The target, an RNA-binding protein from Desulfurococcaceae or possibly one domain of it: MGFVEVVGKNGILVVRPSVNVREDLIGSLVYDSNLRRLGKIVDIIGRVDDPRIIVKLESRDLASTIRDYNVYYEPVKRKGTRKQGGETQ

The starting design, a 70-residue minibinder: GPVIEAERWIEERGYKILLGQIHYAAVQPDDDPSPDSIIFAEVAPNASDAEKLARLIELVEEYEARKAAQ

Predicted structure:
Amino acid sequence: MGFVEVVGKNGILVVRPSVNVREDLIGSLVYDSNLRRLGKIVDIIGRVDDPRIIVKLESRDLASTIRDYNVYYEPVKRKGTRKQGGETQ
Amino acid sequence: GPVIEAERWIEERGYKILLGQIHYAAVQPDDDPSPDSIIFAEVAPNASDAEKLARLIELVEEYEARKAAQ
């Protein structure tokens, strides 16, 4: 869960997380409290003790429709390959 | 080194540094803690910390120039 602090002009949200942030959140889908899909997490910025989550909106037009600034996200469970995979680069 | 020198330059001018993991780097003026004061730059996904910080120096210079012109 998090709270939208900034609705950016280029279809970006700045979200203050309410719980600890982990790197596996990048790529997670983001919803409002009515379960409307808003977009996805594309970056996490700042120090570990005061991070912000950067969300890219599904479309820029969604920015003007946001009235509920509480947002929800959970990791997308995929077999992401880390792999990289047993292989090193 | 250049990373330490860049961080010092930014912080001594009164900005907090917020490095992103993938796409962004940002600064926030120390005297304005509101989330609206955060100033973002896009960076290449594989940018080094030095490259991110060099971009932030440019961003601070642009911001201060715009502010001084007001």

The site centres on a strand of the target running from V42 to I45, followed by G46 in a loop. This stretch offers backbone groups for hydrogen bonding, and around it lie the hydrophobic target residues V6, I12, V14, I26 and I54, together with the charged E5, E23, R47, D50 and R52.

In the starting design, binder L19 and Q21 pair backbone to backbone with target G46 and I44, and binder residues 21 to 24 make backbone hydrogen bonds to target D43. The binder's L18, I22, Y24, P35 and F40 rest against the target surface, while its E11 and K16 form salt bridges with target R47 and D50. Every verdict on binding here comes from a prediction, and the structures too are computed, not measured.

The first variant makes two mutations in a binder loop, Q21L and H23G, and it ranks better than the start. L21 keeps the backbone hydrogen bonds of Q21 and adds packing against target E23, I26 and I44. G23 still bonds to target D43 through the backbone, as H23 did, and nearby binder Y24 gains a contact with target V42. A leucine probably suits the neighbouring isoleucines better than a polar amide does, though removing the histidine may also contribute. Both mutations are carried forward, and this variant becomes the baseline, the best design so far.

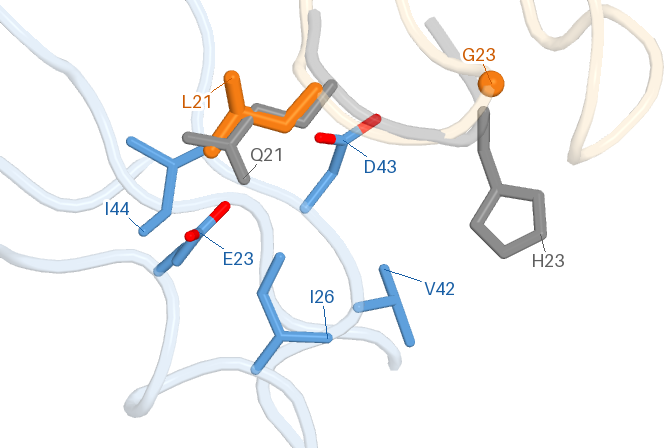
Q21L and H23G beside target E23, I26, D43 and I44, with old side chains in gray, new ones in orange and target residues in blue. Here and below, any dashes link polar atoms that lie close in one sampled model; a bond that most other predictions lack is treated as absent in the text.

With L18Q and G20V, predicted binding is sharply reduced. In the baseline, L18 on the binder's first strand lies against target I45 and G46, while the loop residue G20 only grazes target D43, I44 and I45. The variant cannot be placed on the target with confidence, so there are no new contacts to inspect. Glutamine may be too polar for this patch, and valine may crowd the backbone pairing on either side of it.

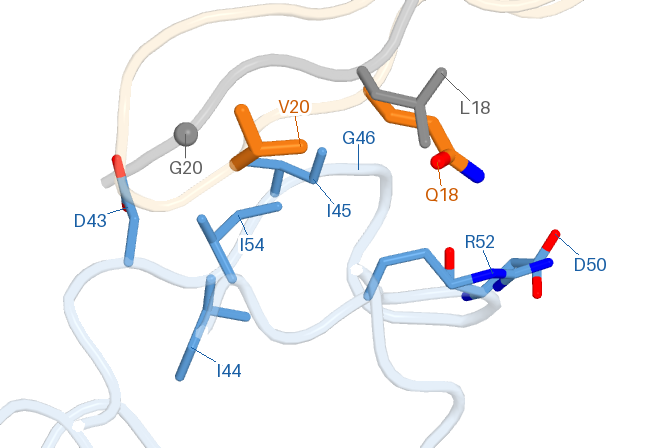
L18Q and G20V along target D43, I44, I45 and G46.

L18I together with L19F, both in the first strand, scores far below the baseline. The packing of binder L18 and the backbone bond from L19 to target G46 give way to an uncertain pose. Isoleucine is as hydrophobic as leucine but branches closer to the backbone, so shape could be the problem. So could the larger ring at position 19.

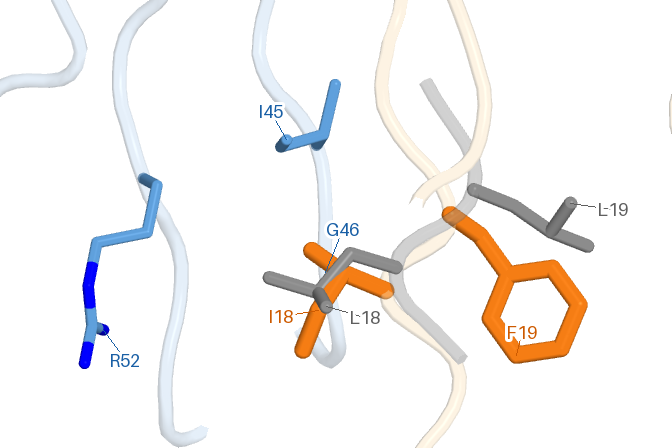
L18I and L19F near target I45, G46 and R52.

The next variant combines G20L with A26P and ranks far worse. Binder G20 and A26, the latter in the second strand, both touch target I45 only lightly, yet no reliable complex emerges once they are replaced. Proline lacks a backbone NH and often disrupts strands, and leucine needs room that glycine does not. Either could explain the result.

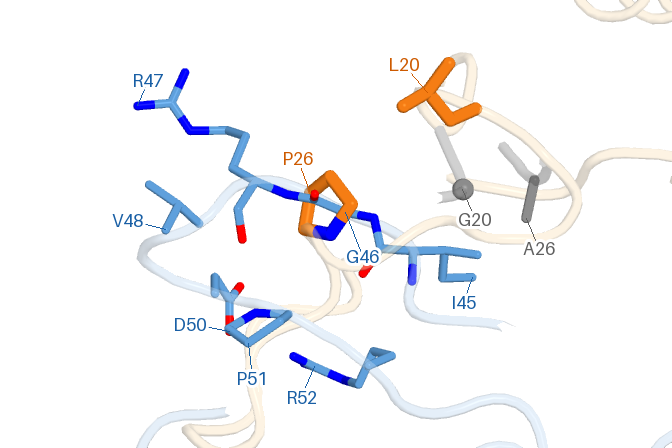
G20L and A26P with target I45, G46, R47 and R52.

E7I in the binder's first helix and E42D in its third strand are together expected to hurt badly. Neither glutamate has a steady contact with the target, and the variant has no dependable pose. The contacts do not explain this loss, although an effect on the binder's own fold is possible.

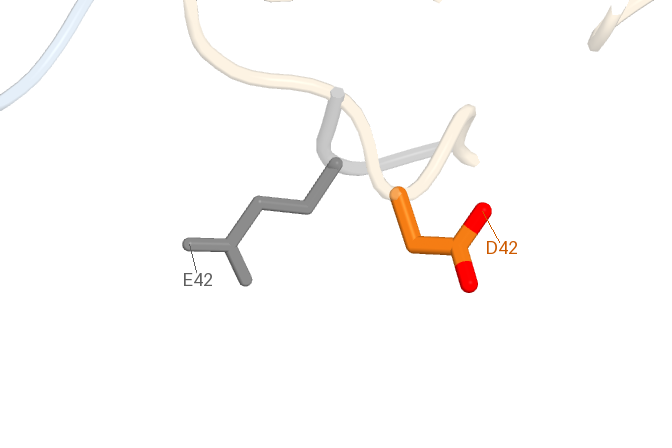
The binder's E42D mutation, with no target residue near enough to be drawn.

A variant carrying G20E and Y24V is predicted to bind much more weakly. In the baseline, Y24 on the second strand spreads its ring over target I12, V42, D43 and I54. Valine is probably too short to cover that surface, and glutamate at binder position 20 would bring bulk and negative charge near target D43. Both ideas rest on the old contacts, since the new arrangement is uncertain.

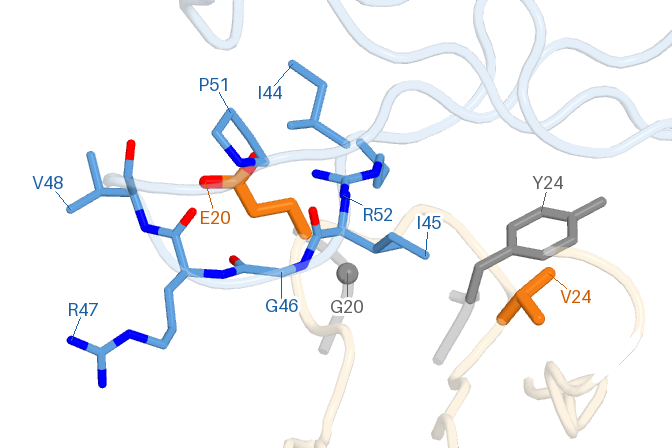
G20E and Y24V with target I44, I45, G46 and R52.

Next come Y24F and F40L, and predicted binding is greatly improved. Binder F24 keeps the tyrosine's packing against target I12, V42, D43 and I54, along with the backbone bond to D43. On the third strand, binder F40 lay against target V14, whereas L40 meets target I54. Dropping the hydroxyl may suit a largely hydrophobic patch, and leucine may fit better beside the ring at I54, but the gain cannot be assigned to either mutation alone. Both join Q21L and H23G in the baseline.

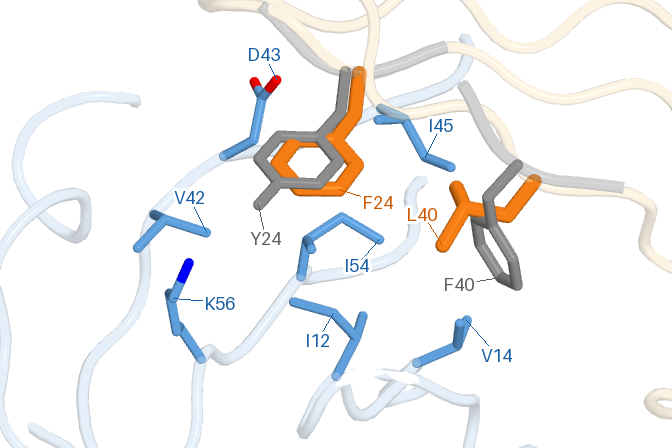
Y24F and F40L among target I12, V14, V42, D43 and I54.

Against this new baseline, L18V with I38E ranks far worse. Binder L18 covered target I45 and G46, and I38, in a loop, just brushed target V14; where their replacements sit is unclear. Valine may not reach as far as leucine, and glutamate would put a charge next to a nonpolar side chain, where shedding water is costly.

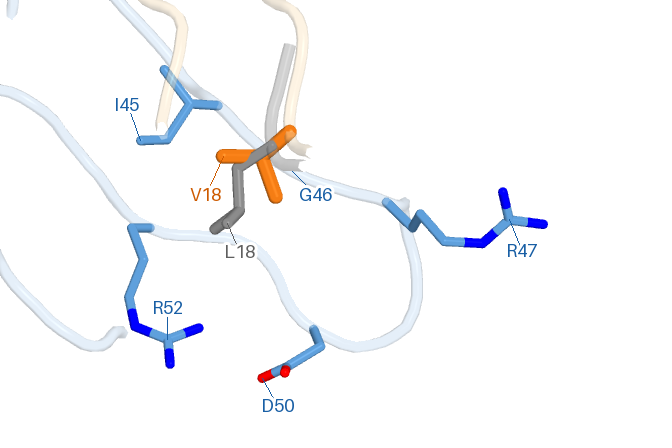
L18V near target I45, G46 and R52.

Pairing G20R with I22F reduces predicted binding steeply. In the baseline loop, I22 leans on target I26 and D43 and makes a backbone bond to D43, while G20 skims the target strand. The variant finds no convincing placement. Two larger side chains may be more than this closely held loop can accommodate.

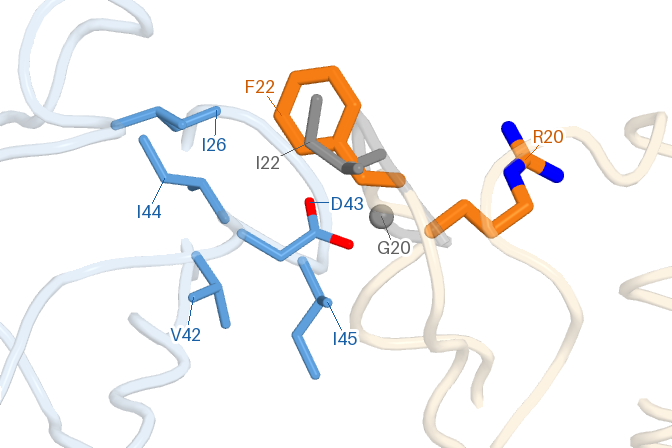
G20R and I22F beside target I26, D43, I44 and I45.

With L18F and I22L, predicted binding is essentially unchanged. Binder F18 retains the contacts with target I45 and G46 and also reaches target R52, and L22 does what I22 did at target I26 and D43. Meanwhile binder L40 loses its contact with target I54, so a gain and a loss may cancel. Both positions appear to accept another sizeable hydrophobic residue, at least in this combination, but the baseline keeps L18 and I22.

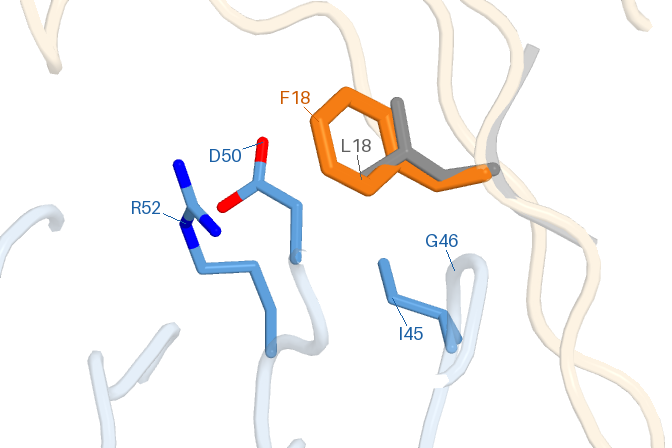
L18F with target I45, G46, D50 and R52.

The variant with G20Y and L21K scores far below the baseline. Binder L21 had nestled against target E23, I26 and I44, and neither new residue can be located reliably. Lysine might in principle pair with target E23, but it would also carry a charge toward the isoleucines. The tyrosine ring, for its part, may not fit where the glycine was.

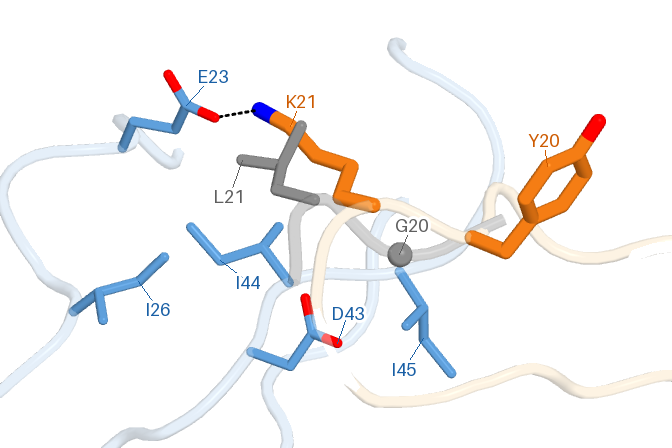
G20Y and L21K near target E23, I26, D43 and I44.

G20N is then combined with F24Y, which restores the original tyrosine, and the pair ranks far worse. The packing of binder F24 around target I12 and I54 is replaced by no trustworthy pose at all. Tyrosine made those same contacts in earlier designs, so although its return may cost something, suspicion falls mainly on G20N. Even a modest side chain may be too much there.

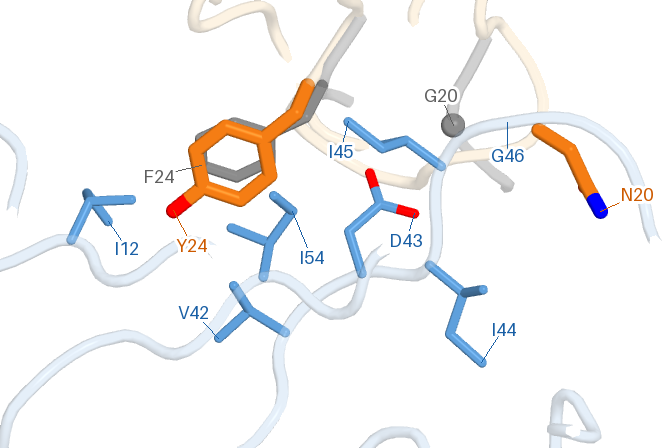
G20N and F24Y with target I12, V42, D43, I45 and I54.

Introducing G20Q and I22Y is expected to hurt severely. The light touch of binder G20 on the target strand and the packing of I22 against target I26 and D43 have no confident counterpart in the variant. This echoes G20R with I22F, but in both cases the glycine is lost as well, so neither shows whether position 22 itself rejects an aromatic ring.

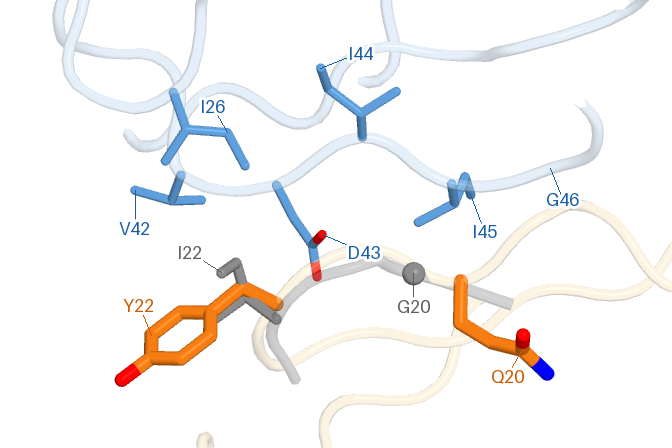
G20Q and I22Y alongside target I26, D43, I44 and I45.

With K16D and L19F in its first strand, the binder is predicted to bind far more weakly. Here the new contacts can be read. Binder K16 formed a salt bridge with target D50, despite lying near the like-charged target R52, whereas D16 makes no lasting contact. Binder F19 preserves the backbone bond to target G46. The lost charge pairing is the more evident explanation, though a cost from the phenylalanine cannot be excluded.

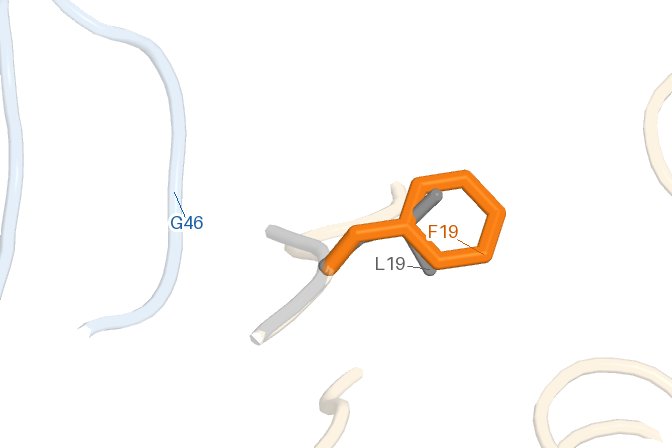
L19F next to target G46.

Two loop mutations, I38E and A44D, give a variant that ranks far below the baseline. Binder I38 had only a glancing contact with target V14 and A44 had no steady one, and the variant's pose is unresolved. Such slight contacts explain little. Since both variants containing I38E fare badly, that isoleucine may help support the binder's own structure.

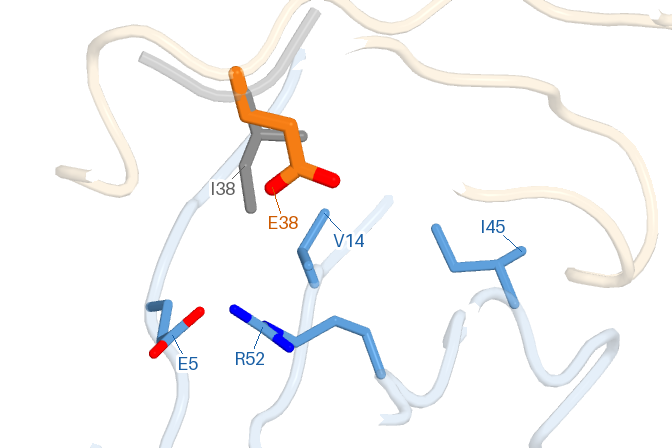
I38E with target E5, V14, I45 and R52.

Combining L18I with G20L leaves predicted binding much reduced. Binder L18 and G20 lay along target residues 43 to 46, and their replacements yield no credible complex. Each mutation has already appeared in a poorly ranked variant with a different partner. That fits a need for the right shape at position 18 and for minimal bulk at 20, without separating the two.

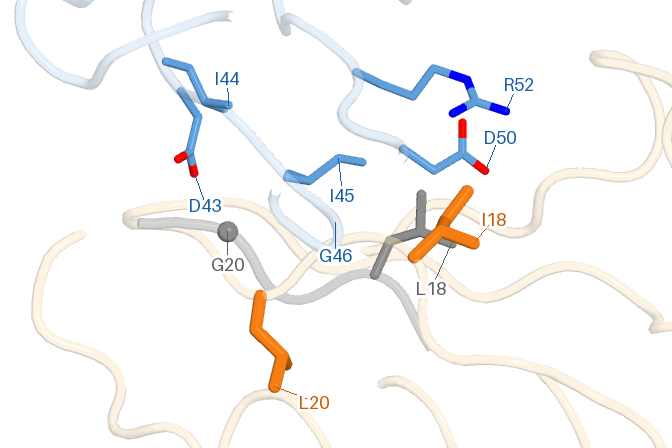
L18I and G20L along target D43, I44, I45 and G46.

The best design overall carries Q21L, H23G, Y24F and F40L. It ranks far better than the start, and its interface is predicted with confidence.

Its sequence: GPVIEAERWIEERGYKILLGLIGFAAVQPDDDPSPDSIILAEVAPNASDAEKLARLIELVEEYEARKAAQ

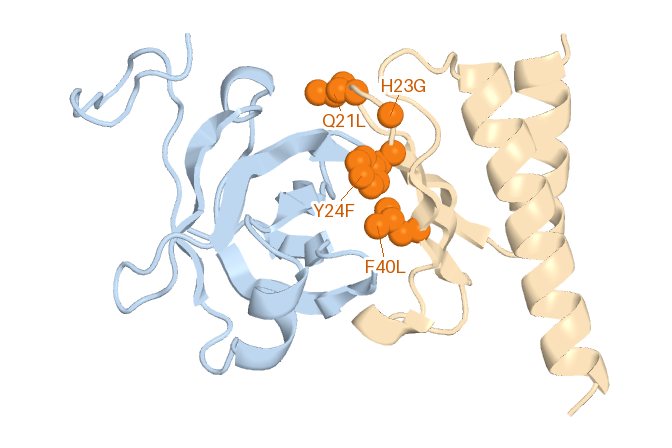
The whole final complex, with the target in pale blue, the binder in pale orange and the side chains that differ from the start as orange spheres.

For this target, the predictions favor a binder whose backbone follows the target strand closely, with binder positions 19 and 21 paired to target G46 and I44, and positions 21 to 24 bonded to target D43. Glycine is the safest choice at binder position 20. Every variant that replaces it ranks far worse, whatever the chemistry, which suggests tight space or a backbone shape suited to glycine, although each also carries a second mutation. At position 23, glycine is enough to keep the hydrogen bond.

Around that backbone, the favored binder side chains are hydrophobic: leucine or phenylalanine at 18 over target I45 and G46, leucine at 21 and isoleucine or leucine at 22 against target I26, and phenylalanine at 24 with leucine at 40 on the patch around target I54. Lysine at binder position 16 supplies a partner for target D50. With the caution that mutations are only ever seen in pairs, the predictions argue against glutamine or a beta-branched residue at binder position 18, phenylalanine at 19, lysine at 21, a small side chain at 24, proline at 26, and negative charge at 16 or 38.